The target was an NlpC/P60 family protein from Pasteurella multocida.

Target sequence: FMPAVTAIPDLYGRKFIHGMTDCYGFVRDWYQQELGIELPNYNRVDGWWNEGENLYVDNFENAGFYQVDDLQVGDMIVMQINATVPNHAGVYLGDGLIGHHLYGRFSSKDVYGQFYRDRTTHIMRHKKNTAQG

Starting binder sequence: RIDLIRRLLREGRFEEAEDEMNEFLFSRQERYVRRFERRHGREPTARDMRRYFREMDAYQPEFSKMAAEIRRLQ

A model of the two together, with the target as the first chain:
């Protein structure tokens, strides 16, 4: 039998597992749970955005995102943390908070502070989440 | 640690305040996980972490206000 609690209510507190419960997995599940929007599950093995190619924009555009210059709740924040290419993403929750799943940590809500803002490479908005901007 | 964050905000040291807020969040999660492992002899699951995140939600209104104020002042 399967535990009833493995699917939806537990956005936070997940262990990091590449290709499963990872930074993009958090974004996918947030979008499904909070907006009812199903994002594609890219079945590439770990680090498809870490392969040294700048393909993340194409993949995110195929998922329905486009780049913006401002912040709105639900925007995907793409970051580069201790890497030579973008390697992390989270969801802007409003009020200066980010929901994300940082490598080596449990998924969590954190302050979208200067550390993360300095390392943000793209802010991307989903076409289905563009009612306010 | 909260008192330090508030002092940093009053002094206009917004980047340091943000860093301390995140350090507070990270260190409390780490402490909770270590205590859980010591008490139960296993790593917590997402269900086990629900209590931790519920407790941290009690801090969230204050942290959200501080983060929003910093963004407004920048």
């Amino acid at each position: 039998f399967m535990p009833a609690v493995t699917a939806i209510p537990d956005l936070y507190g997940r262990k990091f597992i590449h290709g499963m419960t990872d930074c993009y997995g958090f974004v996918r599940d947030w979008y499904q749970q909070e907006l009812g929007i199903e994002l594609p599950n890219y079945n590439r093995v770990d680090g498809w955005w870490n392969e040294g190619e700048n393909l993340y924009v194409d993949n995110f555009e195929n998922a329905g995102f486009y780049q913006v210059d401002d912040l709105q709740v639900g925007d995907m924040i793409v970051m580069q943390i201790n890497a030579t290419v973008p390697n992390h993403a989270g969801v802007y929750l409003g009020d200066g908070l980010i929901g994300h799943h940082l490598y080596g940590r449990f998924s969590s809500k954190d302050v979208y502070g200067q550390f993360y803002r300095d390392r943000t490479t793209h802010i991307m908005r989903h076409k289905k989440n563009t009612a306010q901007g | 640690r909260i008192d330090l964050i508030r002092r940093l905000l009053r002094e206009g040291r917004f980047e340091e305040a943000e860093d301390e807020m995140n350090e507070f969040l990270f260190s409390r999660q780490e402490r909770y996980v270590r205590r859980f492992e010591r008490r139960h002899g296993r790593e917590p699951t997402a269900r086990d972490m629900r209590r931790y995140f519920r407790e941290m939600d009690a801090y969230q209104p204050e942290f959200s206000k501080m983060a929003a104020e910093i963004r407004r002042l920048q």

Every structure and binding outcome below was predicted by modeling, and none was measured.

## Step 1: Met49Val

With Met49Val applied, predicted binding to the target was maintained. The mutation replaced a long, flexible side chain in the binder's third helix with a short, branched one. Neither version could be placed reliably on the target, so there were no contacts to compare. The starting sequence remained the working design.

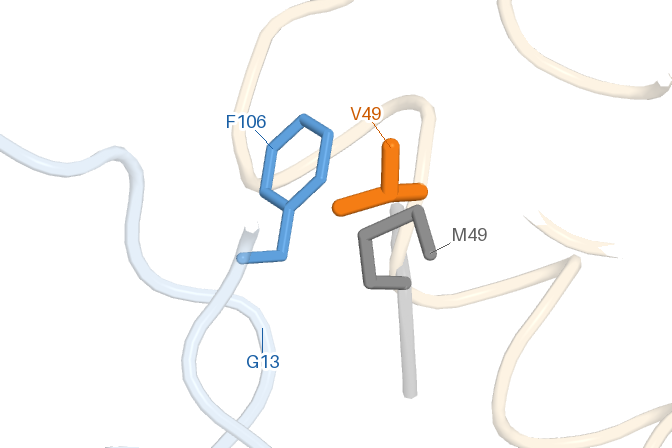
Met49Val with target Gly13 and Phe106, showing the old side chain in gray, the new one in orange and target residues in blue. Throughout, dashed lines are the polar contacts of just the one model drawn; the description keeps to bonds found in a majority of the models.

## Step 2: Phe26Leu

When Phe26Leu was put into the binder, predicted affinity fell. This second-helix position stayed hydrophobic but lost its flat aromatic face. The ring may have offered useful packing surface, although the binder's placement was uncertain both before and after. Phe26 was kept.

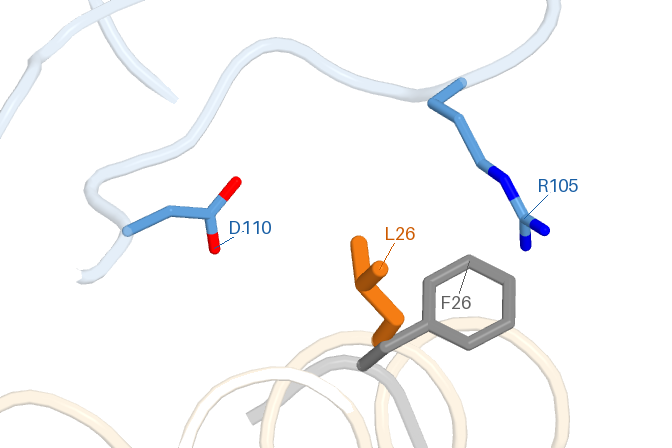
Phe26Leu with target Arg105 and Asp110.

## Step 3: Arg50Lys

Arg50Lys was evaluated, and the predicted verdict was neutral. Lysine preserved the positive charge at this third-helix site while offering fewer hydrogen-bond donors. The model still found no dependable binding arrangement, and the working design was unchanged.

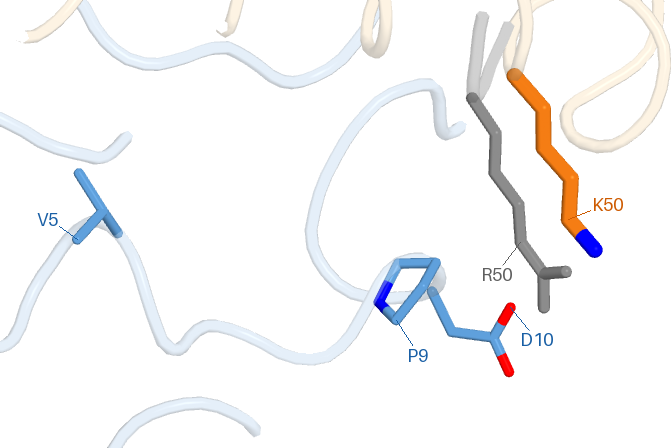
Arg50Lys with target Val5, Pro9 and Asp10.

## Step 4: Leu25Phe

Swapping in Leu25Phe left a binder predicted to be weaker. The mutation put a larger, stiffer hydrophobic group on the second helix. A poor fit for the ring was possible, but neither model was certain enough to show one. Leu25 stayed.

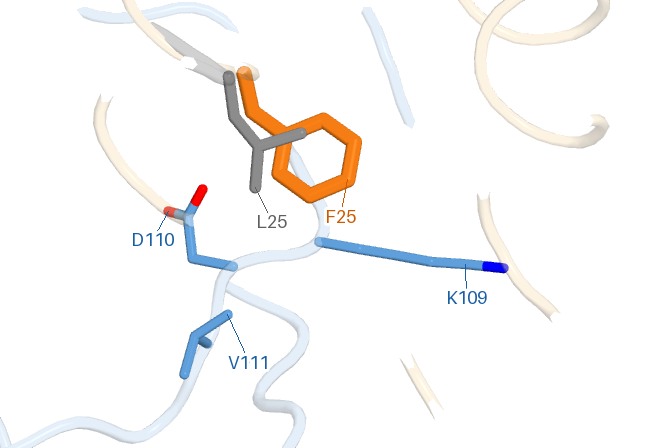
Leu25Phe with target Lys109, Asp110 and Val111.

## Step 5: Leu25His

For the binder carrying Leu25His, predicted association was disfavored relative to the working design. Again there were no trustworthy contacts to read. A polar ring and a nonpolar ring had now both done worse than leucine, suggesting that the site suited an aliphatic shape. The mutation was dropped.

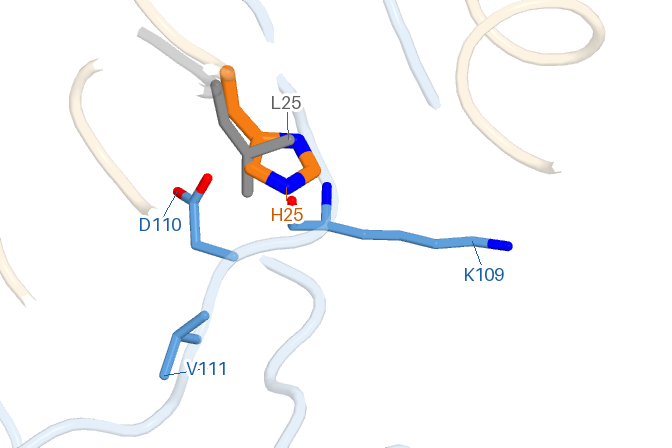
Leu25His with target Lys109, Asp110 and Val111.

## Step 6: Glu15Ala

With Glu15Ala applied, predicted binding was enhanced. The binder, previously without a reliable placement, now settled on the target with Ala15, in its second helix, against target Gln114. A methyl group can sit close to another surface without the cost of stripping water from a carboxylate, and alanine also favors helices. Either property may have helped. This variant became the working design.

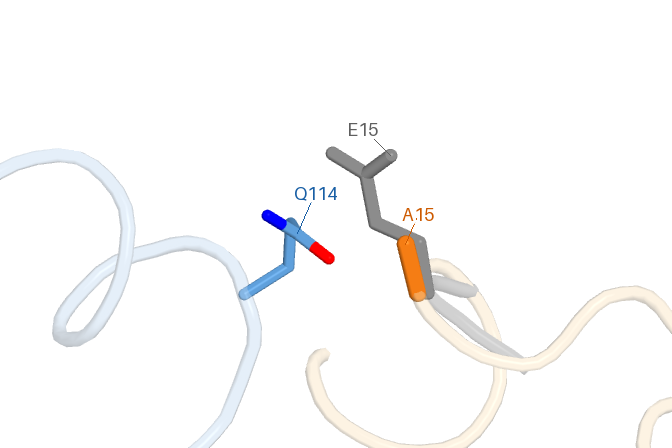
Glu15Ala with target Gln114.

## Step 7: Asp57Glu

When Asp57Glu was put into the binder, predicted affinity held. The mutation lengthened an acidic side chain in the third helix by one carbon. Neither residue touched the target consistently, which fitted the lack of effect. Asp57 was retained.

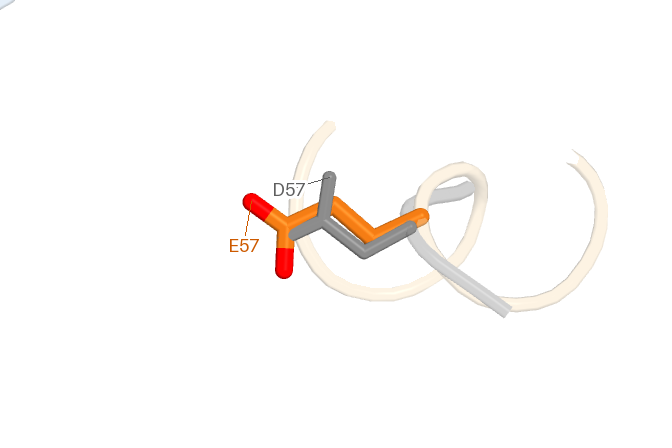
Asp57Glu, with no target residue close enough to be drawn.

## Step 8: Arg71Asp

Arg71Asp was evaluated, and the predicted verdict was a loss. Arg71, near the end of the binder's third helix, had made no persistent contact with the target, yet with aspartate the complex could no longer be modeled reliably. The contacts did not explain this. Reversed charge or aspartate's low helix propensity may have contributed. The working design kept Arg71.

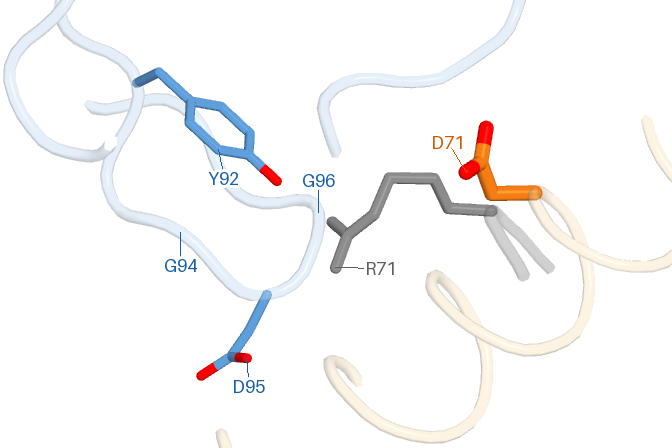
Arg71Asp with target Tyr92, Gly94, Asp95 and Gly96.

## Step 9: Glu43Asp

Swapping in Glu43Asp left a binder predicted to be about equally good. From the loop before the third helix, Glu43 had both rested against target Lys15 and formed a salt bridge with it. The shorter aspartate lost the packing but kept the bridge, suggesting that the charge pairing mattered more than side-chain length. The mutation was not carried forward.

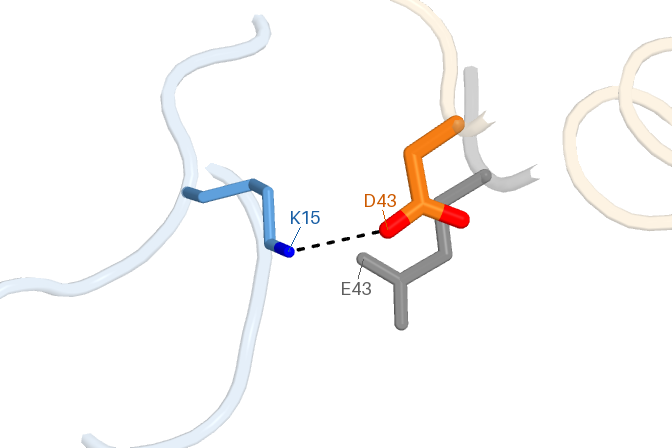
Glu43Asp with target Lys15.

## Step 10: Phe53Tyr

For the binder carrying Phe53Tyr, predicted association was on par with the working design. Phe53, in the third helix, had lain against target Tyr12, Gly13 and Ser108. Tyrosine kept the first two contacts, lost the third and made a hydrogen bond to the backbone of target Ser107. Binder Ala46 also picked up contact with target Arg14. A new hydrogen bond often just replaces one with water, which may be why the exchange brought no benefit. Phe53 stayed.

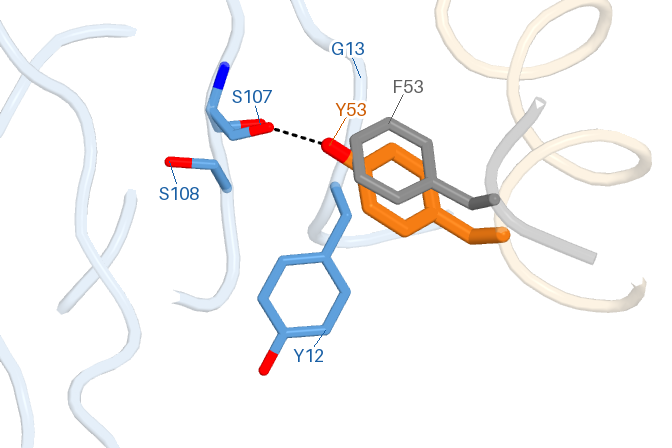
Phe53Tyr with target Tyr12, Gly13, Ser107 and Ser108.

## Step 11: Arg71His

With Arg71His applied, predicted binding was maintained. Where arginine had no lasting contact, histidine only grazed target Leu71, Tyr92, Gly96, Tyr112 and Arg117. Since histidine is mostly uncharged, the earlier loss with aspartate probably reflected something about aspartate itself more than the removal of a positive charge. The working design was unchanged.

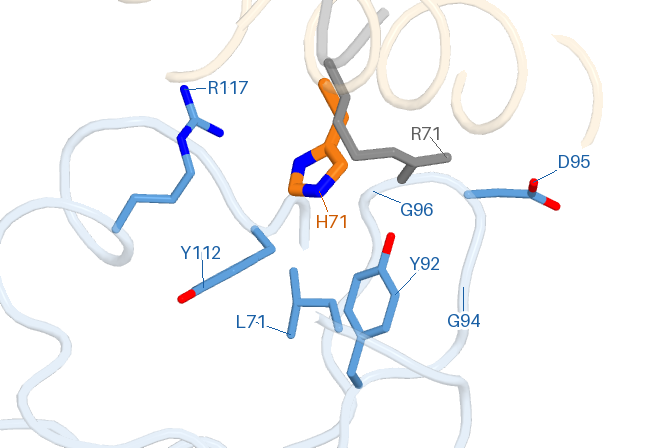
Arg71His with target Leu71, Tyr92, Gly94, Asp95, Gly96, Tyr112 and Arg117.

## Step 12: Met21Trp

When Met21Trp was put into the binder, predicted affinity fell. Met21, in the second helix, had nestled against Val111 on a target strand. With tryptophan, the binder's position on the target became uncertain. The rigid double ring was plausibly too bulky for a space that methionine could bend to fit. Met21 was kept.

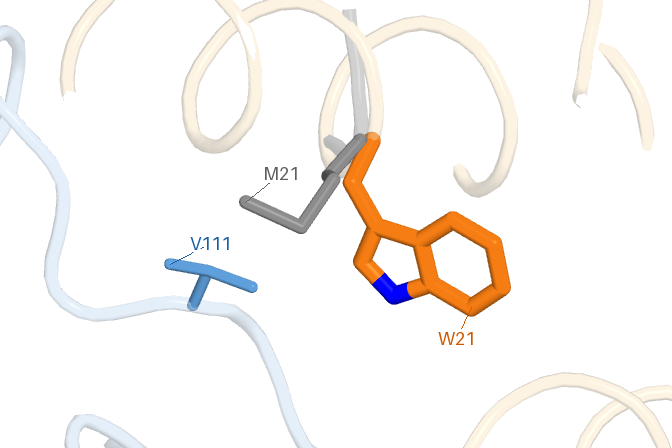
Met21Trp with target Val111.

## Step 13: Phe53Met

Phe53Met was evaluated, and the predicted verdict was a gain. Of phenylalanine's contacts with target Tyr12, Gly13 and Ser108, methionine kept only the one with Tyr12, so the contacts alone did not account for the improvement. Given that tyrosine had tied with phenylalanine, a slimmer, flexible side chain may have fitted against this target loop more easily than either ring. The working design now carried Glu15Ala + Phe53Met.

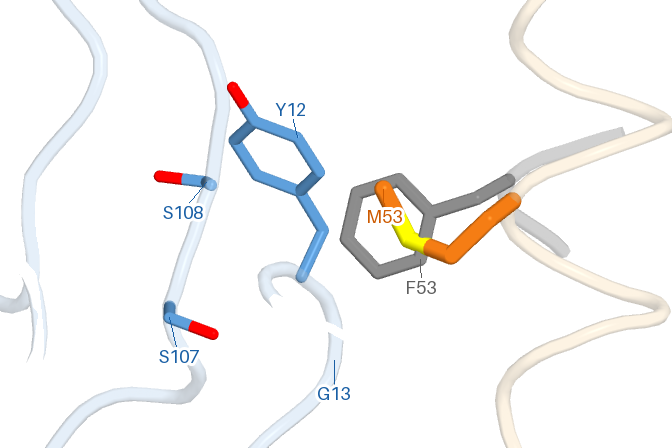
Phe53Met with target Tyr12, Gly13, Ser107 and Ser108.

## Step 14: Gln60Leu

Swapping in Gln60Leu left a binder predicted to be much stronger. Gln60, in the third helix, had only brushed the target strand residues Leu97 and Lys109, whereas leucine packed against both. Leu97 and the hydrocarbon stem of Lys109 offered a nonpolar surface that probably suited leucine far better than a polar amide.

Contacts also shifted elsewhere. Binder Asn22 came to rest on target Asp110, binder Ala46 met target Asp10, and binder Gln29 gained a hydrogen bond to the backbone of target Phe106. Target Arg117 lost its salt bridge with binder Glu18 and its hydrogen bond with binder Gln74. The benefit may therefore have included a reseating of the binder as well as the local packing. Gln60Leu joined the working design.

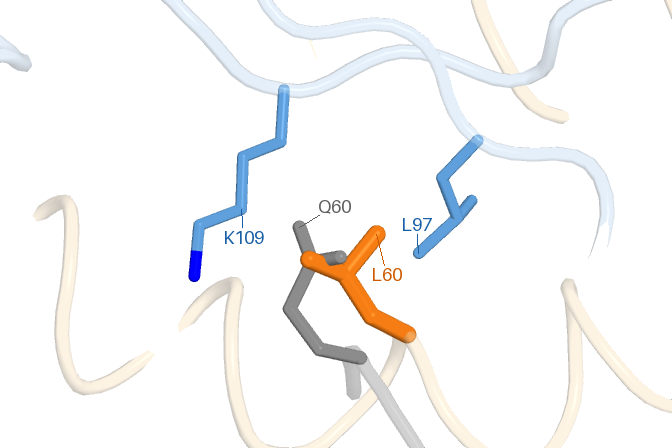
Gln60Leu with target Leu97 and Lys109.

## Step 15: Tyr52Ala

For the binder carrying Tyr52Ala, predicted association was level with the working design. Neither side chain at this third-helix position engaged the target consistently. Elsewhere, binder Ala46, Met53 and Asp57 gained packing against target Arg14, Gly13 and Lys109, respectively, while binder Gln29 lost its hydrogen bond to the target Phe106 backbone. These shifts may have offset one another. Tyr52 was retained.

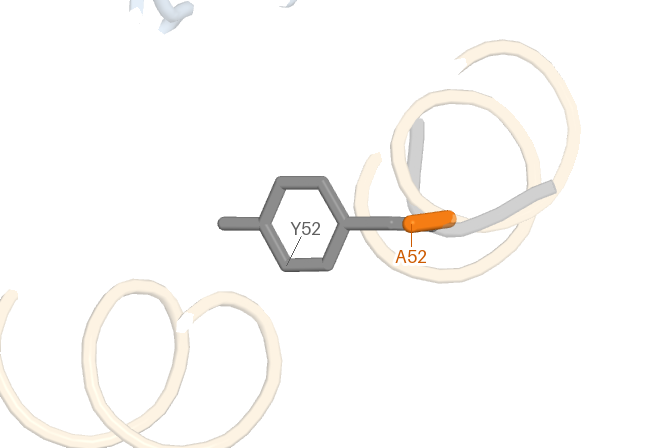
Tyr52Ala, with no target residue close enough to be drawn.

## Step 16: Gln29Arg

With Gln29Arg applied, predicted binding was reduced. Gln29, in the second helix, had lain against target Phe106 and hydrogen-bonded to its backbone. Arginine lost both interactions and brought a positive charge close to target Arg105. Binder Ala46 also traded its contact with target Asp10 for one with Arg14. The lost contacts and the charge repulsion were the likely causes, and Gln29 stayed.

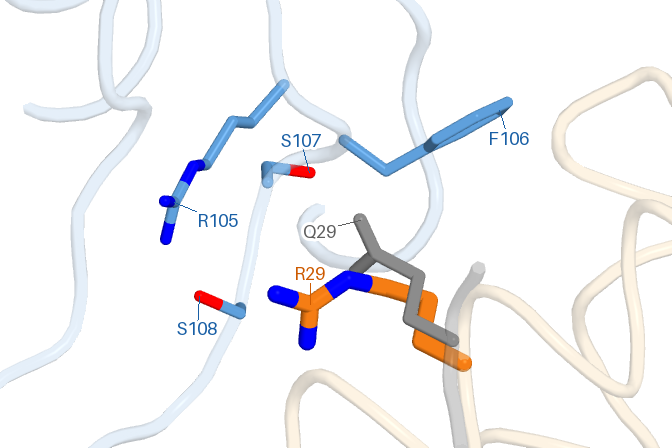
Gln29Arg with target Arg105, Phe106, Ser107 and Ser108.

## The final design

The best design carried Glu15Ala + Phe53Met + Gln60Leu. It was predicted to bind far better than the starting sequence, and its interface was modeled with confidence.

Final binder sequence: RIDLIRRLLREGRFAEAEDEMNEFLFSRQERYVRRFERRHGREPTARDMRRYMREMDAYLPEFSKMAAEIRRLQ

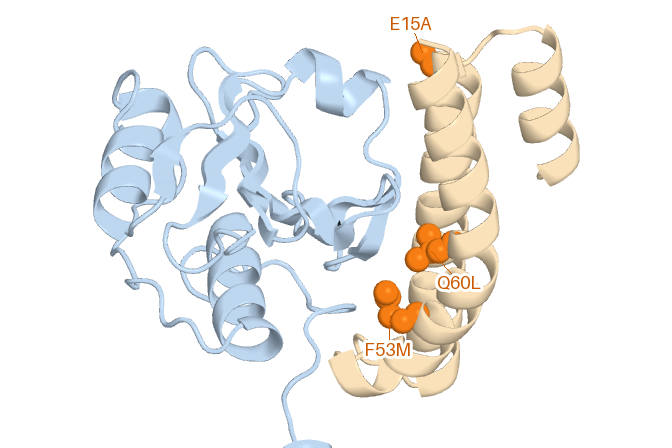
The whole final complex, with the target in pale blue, the binder in pale orange and the side chains that differ from the start as orange spheres.

## What the predictions favored

The predictions favored a binder that laid its second and third helices across the target's strands and neighboring loops, with nonpolar side chains of moderate size at key points. The largest predicted gain came from leucine at binder position 60, against target Leu97 and Lys109. Alanine was preferred to glutamate at position 15, beside target Gln114, and methionine to an aromatic ring at position 53, beside target Tyr12.

Target Val111 and Phe106 each gathered several binder residues. Val111 was covered by Glu18, Met21, Asn22 and Phe63, with Asn22 also hydrogen-bonding to its backbone. Phe106 was surrounded by Gln29, Val33, Pro44 and Met49, with the neutral amide of Gln29 bonding to its backbone. Nearby, binder Phe26 rested on target Arg105. Further backbone hydrogen bonds ran from binder Glu18 to target Gln114 and from binder Ser64 to target Asp95. Many of these binder positions were never varied, so their roles rested on the modeled structure alone.

Complementary charges completed the interface: binder Glu43 with target Lys15, binder Arg50 with target Asp10, and binder Asp57 with target Lys109. Charge-preserving mutations at all three were predicted to be neutral, though they were tried on earlier working designs.

The predictions disfavored tryptophan at binder position 21, arginine at position 29 next to target Arg105, and aspartate at position 71, even though Arg71 ended up near the like charge of target Arg117. Phenylalanine or histidine at position 25 and leucine at position 26 also fared worse, but only at a stage when the binder had no reliable placement.